The target was a DUF7674 family protein from Actinomycetes, possibly a single domain of it.

Target sequence: MKNETEQFVTNLVQEFPSLRPILAESLEDNFGEMLPHLVMSDIVRWLANRSLQDRGLAGAILSWLESAYGEGSNEVQELIVVSGVEMIPDPGDPGSYLRDLLGPQLRATDPWRGTSKCEDE

Starting nanobody binder (each chain numbered sequentially): QVQLQESGGGLVQPGGSLRLSCAASGSSLLIILMGWYRQAPGKQRELVAAITYLGKTKYADSVKGRFTISRDNAKNTVYLQMNSLKPEDTAVYYCTARYLGGEDDYWGQGTQVTVSS

Here is the predicted structure of the unmutated complex.
Amino acid sequence: MKNETEQFVTNLVQEFPSLRPILAESLEDNFGEMLPHLVMSDIVRWLANRSLQDRGLAGAILSWLESAYGEGSNEVQELIVVSGVEMIPDPGDPGSYLRDLLGPQLRATDPWRGTSKCEDE
Amino acid sequence: QVQLQESGGGLVQPGGSLRLSCAASGSSLLIILMGWYRQAPGKQRELVAAITYLGKTKYADSVKGRFTISRDNAKNTVYLQMNSLKPEDTAVYYCTARYLGGEDDYWGQGTQVTVSS
Repeated sequence: MKNETEQFVTNLVQEFPSLRPILAESLEDNFGEMLPHLVMSDIVRWLANRSLQDRGLAGAILSWLESAYGEGSNEVQELIVVSGVEMIPDPGDPGSYLRDLLGPQLRATDPWRGTSKCEDE
Repeated sequence: QVQLQESGGGLVQPGGSLRLSCAASGSSLLIILMGWYRQAPGKQRELVAAITYLGKTKYADSVKGRFTISRDNAKNTVYLQMNSLKPEDTAVYYCTARYLGGEDDYWGQGTQVTVSS
């Protein structure tokens, strides 16, 4: 029986087949064990390394996570925030464009929200 | 009901050290950010240091290299190690916590730090 966060990661990867290799590698590296927080953080690192021409996929995934956050249990919300949003690169680092793709609920969970804004001049 | 309990303030000579502690209780929700603010008489409250659940930190420029923030997630407790204290560090220090899903941050009642010249 999968726990709720394992089922969530399964559903995410089913919705976005481009993520299947990330889950497969994680399962292989961990002897078939699903580690939801590890898979989620790997997905964010993978998105952070994509070219700007791939923003559509990143936007779609972050939009899906936004909806899932609003409907999710506490454990699913914690997974998305700790291993998703907090893993997004800081402003100025490669991949920080993901911050601009967050919906309002996920943007509100960014632990640094409300600090100085940036304008990346 | 959420409560933040600060401790560790006091009077210290310039160049001395203090360690502040703050334990959060009253909720099992994840605390996504913990931190310390300070306010000296006649001045605006300012961020001193903050730390995320995964341990990312930010510091005010005036304390970098002298202060170290840390947290123990199992105890919902944040610490501020303050070294090389200066008279300008004199202030009331407030602990803060931001809970997942909360609209407002919680604040402690504050602890006084006084660095005598």

All structures and binding outcomes here are computed predictions, with no experiment behind them.

The first design changed binder Arg98 to Asn, Gly102 to Glu and Glu103 to Leu, all in CDR3. Arg98 had hydrogen-bonded to the backbone of target Pro111 and Arg113, close to the latter's positive charge, while the other two had no steady contact. Predicted binding went up sharply, and this became the working design. The binder shifted, with Asn98 and Glu102 only grazing the target and Leu103 packing against target Pro104. Binder Ile32 gained contact with target Val81, and binder Lys56 with target Ile88, while several contacts with target Trp112 disappeared. Charge relief and new nonpolar packing may both have helped, but this design could not separate them.

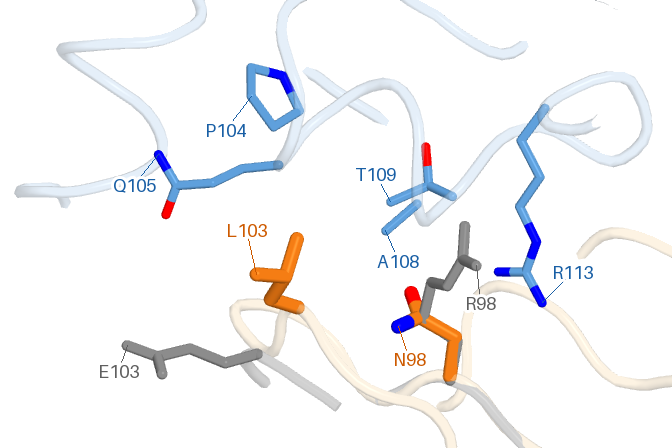
Arg98 to Asn and Glu103 to Leu near target Pro104, Ala108 and Arg113, with the old binder laid onto the new pose (old side chains gray, new ones orange, target residues blue). Each close-up shows one of several predicted models, with close polar atoms joined by dashes; a bond that most other predictions lack is treated as absent in the text.

Next came Leu100 to His in CDR3, where the leucine had packed against target Tyr69, Asn74, Gln77 and Glu78. This binder was predicted to stick far less well than the working design and was dropped. It could not be placed on the target with confidence. The polar, flat imidazole probably made a poor substitute for a branched aliphatic group on this helical surface.

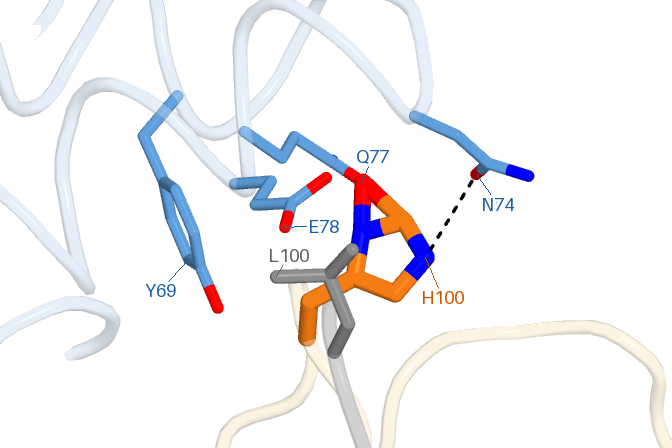
Leu100 to His, with target Tyr69, Asn74, Gln77 and Glu78.

In CDR2, Thr52 was changed to Ser. The threonine had hydrogen-bonded to target Glu86 and packed against it and Pro111. The predicted outlook for binding was positive, and Ser52 entered the working design. Serine kept the hydrogen bond and the Pro111 contact, and binder Leu33 gained contacts with target Asp110 and Arg113, although binder Lys56 stopped packing on target Asp90. Removing the methyl group may have let the binder settle more closely while preserving the hydroxyl.

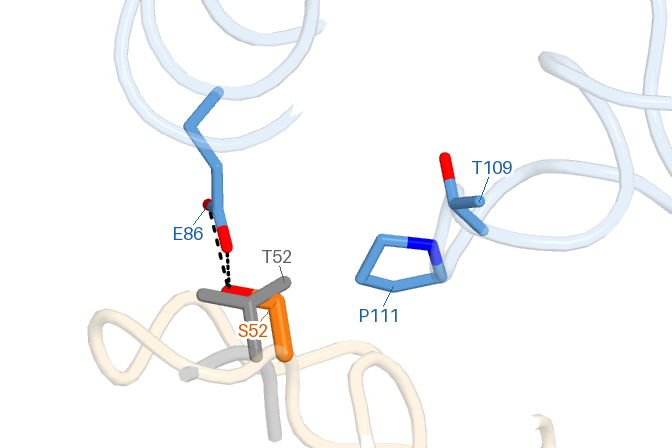
Thr52 to Ser, with target Glu86, Thr109 and Pro111.

Binder Asn98, which now rested against target Ala108, was returned to Arg. With arginine in place, predicted binding was much weaker than for the working design, so Asn98 stayed. The arginine again lay near target Arg113, and binder Leu33 lost its contacts with target Thr109 and Arg113. Repulsion and extra bulk were the likely causes, suggesting that Asn98 had contributed to the first gain.

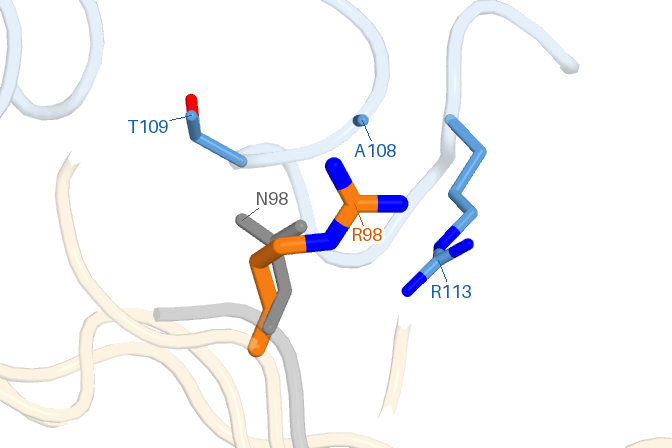
Asn98 to Arg, with target Ala108, Thr109 and Arg113.

Gly101 to Leu altered a CDR3 residue whose backbone hydrogen-bonded to target Tyr69. The modelled complex was likely much looser than with the working design, and the substitution was discarded. No reliable binding arrangement emerged. The loop may have needed either glycine's backbone freedom or the close approach allowed by its lack of a side chain.

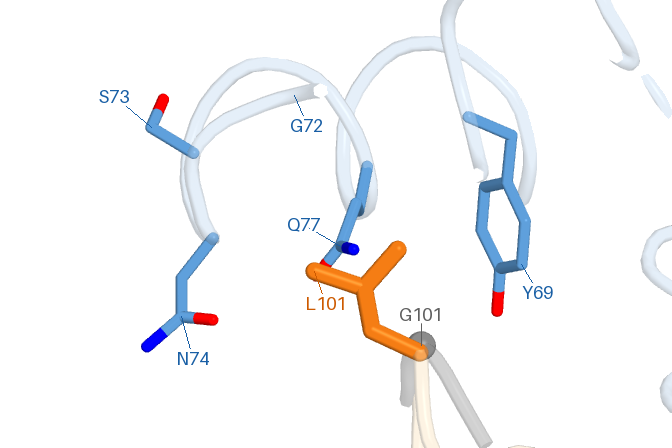
Gly101 to Leu, laid onto the earlier design's pose, with target Tyr69, Asn74 and Gln77.

Another design combined Ser52 to Glu, Leu54 to Glu and Asp105 to Tyr. Ser52 and the Leu54 backbone had hydrogen-bonded to target Glu86, Leu54 had packed on target Val82 and Glu86, and Asp105 in CDR3 had formed a salt bridge with target Arg113. Predicted affinity declined steeply, and none of the three was kept. The binder's position became uncertain. Two acids beside target Glu86 and the removal of a salt bridge were plausible liabilities, though their effects could not be told apart.

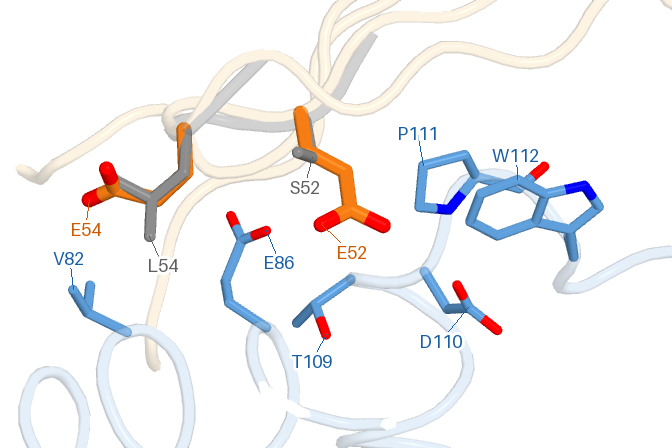
Ser52 to Glu and Leu54 to Glu, laid onto the earlier design's pose, with target Val82, Glu86 and Pro111.

Ile32 to Ser in CDR1 was tested with Leu100 to Trp and Gly101 to His. Ile32 had packed on target Val81 and Thr109, while the other two lay against the region around target Tyr69. Predicted binding fell heavily, and the working design stood. Ser32 lost target Val81, Trp100 touched only target Gln77 and Glu78, and binder Leu30 lost Glu78. His101 gave up the bond to target Tyr69 but formed others to Gln77 and the Gly70 backbone, which apparently did not make up for the combined losses.

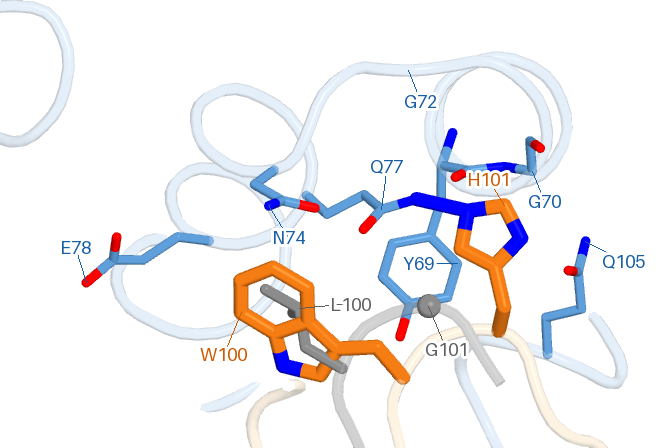
Leu100 to Trp and Gly101 to His, with target Tyr69, Gly70, Gln77 and Glu78.

Asp105 to Ser changed only the binder's salt-bridge partner for target Arg113. This binder was expected to hold the target less well than the working design, and Asp105 was retained. Serine scarcely reached the arginine, and binder Leu33 lost contact with target Thr109 and Arg113. The charge pair probably both attracted the target and steadied neighboring packing.

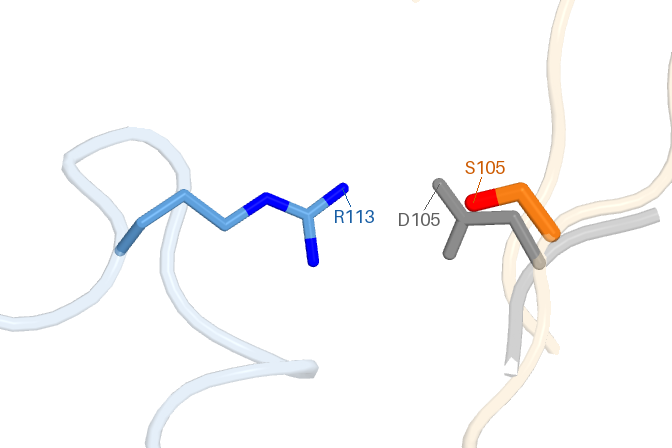
Asp105 to Ser, with target Arg113.

Binder Gly101, with its backbone bond to target Tyr69, was then changed to Lys. The computed outlook was strongly negative, so glycine remained. Lysine preserved that bond and added packing on target Gln77, so the contacts did not explain the decline. Together with the leucine result, this suggested that the loop tolerated a side chain poorly here, whether charged or nonpolar.

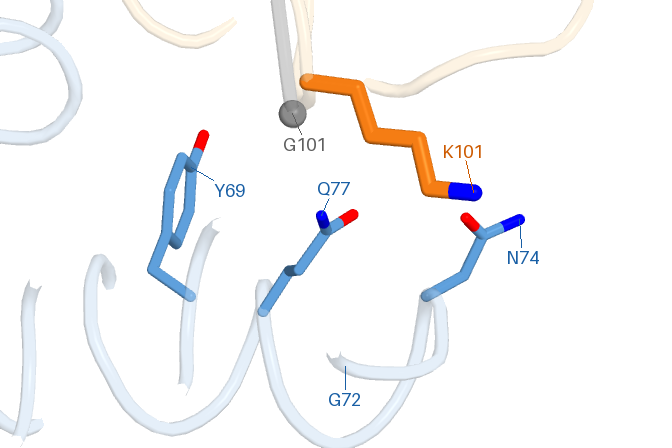
Gly101 to Lys, with target Tyr69, Asn74 and Gln77.

Leu29 to Ser, Ala50 to Val and Asp105 to Trp altered all three binding loops. The original residues had respectively brushed target Asn74, packed on target Pro111 and paired with target Arg113. With these in place, predicted binding was far weaker than for the working design, and the set was rejected. The model found no dependable placement. Losing the salt bridge probably contributed, as with Ser105, but the other substitutions may have added to the cost.

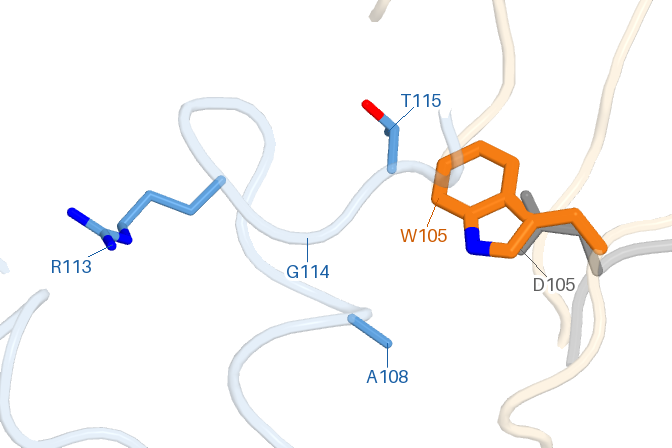
Asp105 to Trp, with target Ala108, Arg113, Gly114 and Thr115.

Binder Leu103, packed against target Pro104 and Gln105, was returned to Glu. The predicted complex was looser than with the working design, which kept its leucine. Glutamate touched the same two residues, so the difference probably lay in chemistry: a nonpolar group suits a proline ring better than a carboxylate that must shed water. This supported a share for Leu103 in the first gain.

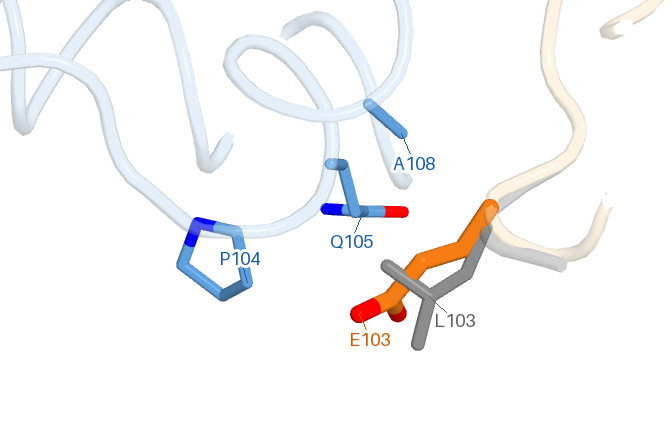
Leu103 to Glu, with target Pro104, Gln105 and Ala108.

Lys58 to Asn replaced a CDR2 residue that had packed on target Pro111 and Trp112. For this variant, predicted affinity improved, and it became the working design. Asparagine kept both contacts and added hydrogen bonds to target Trp112 and the Pro111 backbone. Its short amide appeared better placed to bond with this loop than the long, flexible lysine.

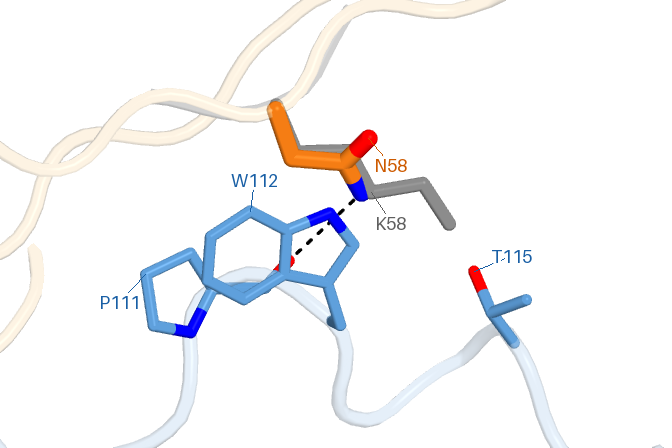
Lys58 to Asn, with target Pro111, Trp112 and Thr115.

Ala50 to Val, Leu54 to Phe and Leu103 to Arg were introduced together. The old residues had touched target Pro111, target Glu86, and target Pro104 and Gln105, respectively. Predicted binding dropped markedly, and all three were set aside. Val50 kept its contact and Phe54 reached target Val82, but the backbone bonds from binder positions 53 and 54 to target Glu86 vanished. Arg103 lost target Pro104, binder Ser52 lost target Pro111, and binder Leu33 lost target Arg113. Added bulk may have displaced CDR2, though no single substitution could be blamed.

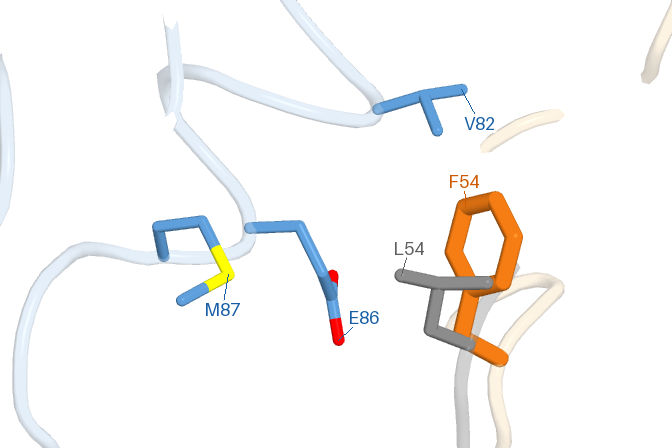
Leu54 to Phe, with target Val82, Glu86 and Met87.

Leu29 to Pro changed a CDR1 residue that only skimmed target Asn74. This binder was predicted to stick about as well as the working design, which was left unchanged. Proline made no lasting contact, consistent with a peripheral position that contributed little.

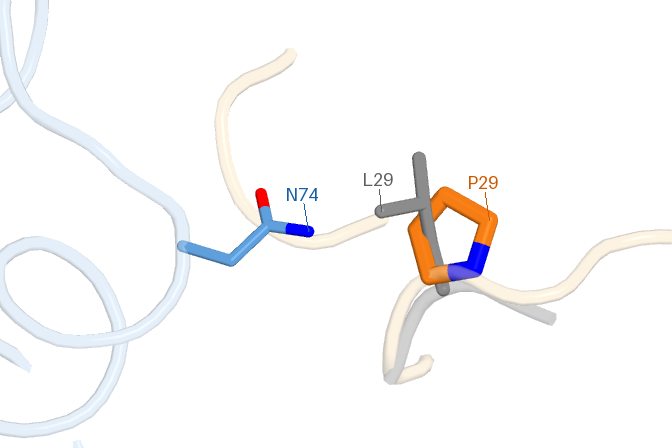
Leu29 to Pro, with target Asn74.

Binder Asn98, lying against target Ala108, was changed to Gly. The predicted outlook was distinctly poor, a large decline, and asparagine was kept. The model no longer settled on a binding position. Avoiding a positive charge was therefore apparently insufficient, and a compact side chain may have been needed to fill the space or support CDR3.

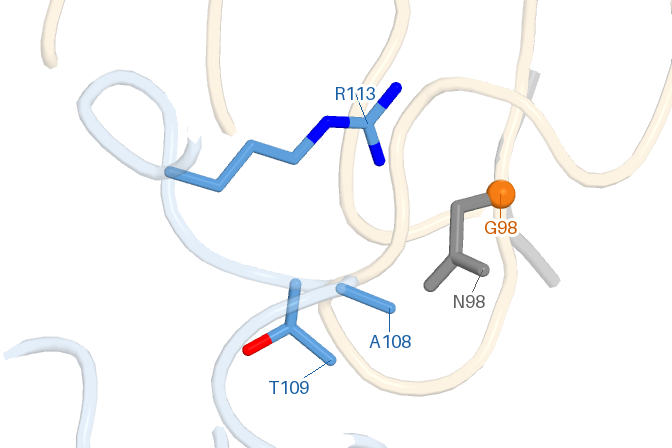
Asn98 to Gly, laid onto the earlier design's pose, with target Ala108, Thr109 and Arg113.

Ser52 to Lys, Leu54 to Arg and Gly101 to Gln replaced two residues bonded to target Glu86 and one bonded to target Tyr69. Expected binding was much weaker than for the working design, and the substitutions were not adopted. No trustworthy complex was obtained. Long basic side chains may have crowded target Glu86 despite their complementary charge, but losing Gly101 could alone have accounted for the result.

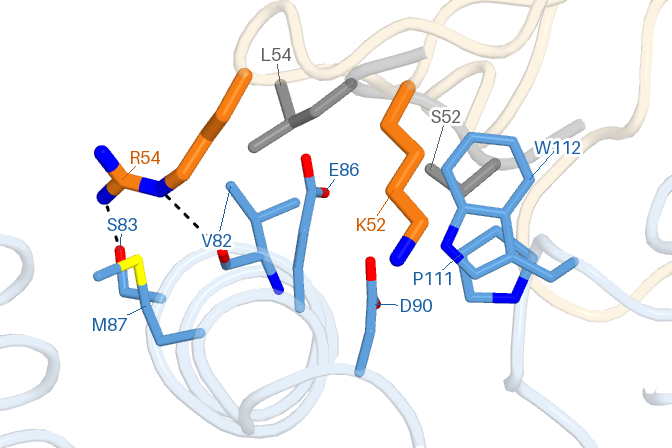
Ser52 to Lys and Leu54 to Arg, laid onto the earlier design's pose, with target Val82, Glu86 and Asp90.

The best design overall carried Thr52 to Ser, Lys58 to Asn, Arg98 to Asn, Gly102 to Glu and Glu103 to Leu. It had a confidently modelled interface and was predicted to bind far better than the starting nanobody.

Final sequence: QVQLQESGGGLVQPGGSLRLSCAASGSSLLIILMGWYRQAPGKQRELVAAISYLGKTNYADSVKGRFTISRDNAKNTVYLQMNSLKPEDTAVYYCTANYLGELDDYWGQGTQVTVSS

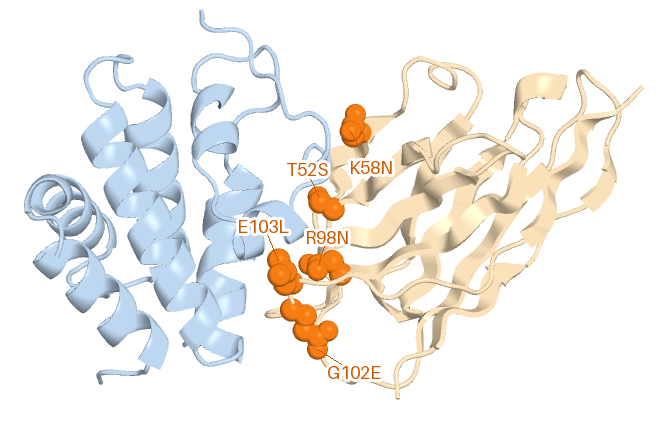
The whole final complex, with the target pale blue, the binder pale orange and side chains that differ from the start as orange spheres.

The predictions favored compact polar residues along the target's Glu86 and Pro111 region: binder Ser52 and the CDR2 backbone bonding to Glu86, and binder Asn58 bonding to Pro111 and Trp112. Around target Arg113, they favored an acid at binder position 105 and a neutral asparagine at 98. Aliphatic side chains suited the other surfaces, with binder Leu100 beside target Tyr69 and Gln77, binder Leu103 on target Pro104, and binder Ile32 and Leu33 around target Thr109. Binder position 101 did best as glycine, whereas position 29 tolerated proline and the value of Glu102 was never isolated.

The changes to avoid, by these predictions, were arginine or glycine at binder position 98, histidine at 100, a side chain at 101, a charge at 103 and loss of the acid at 105. Larger or charged residues at 50, 52 and 54 also fared poorly, though they were tested only in combination.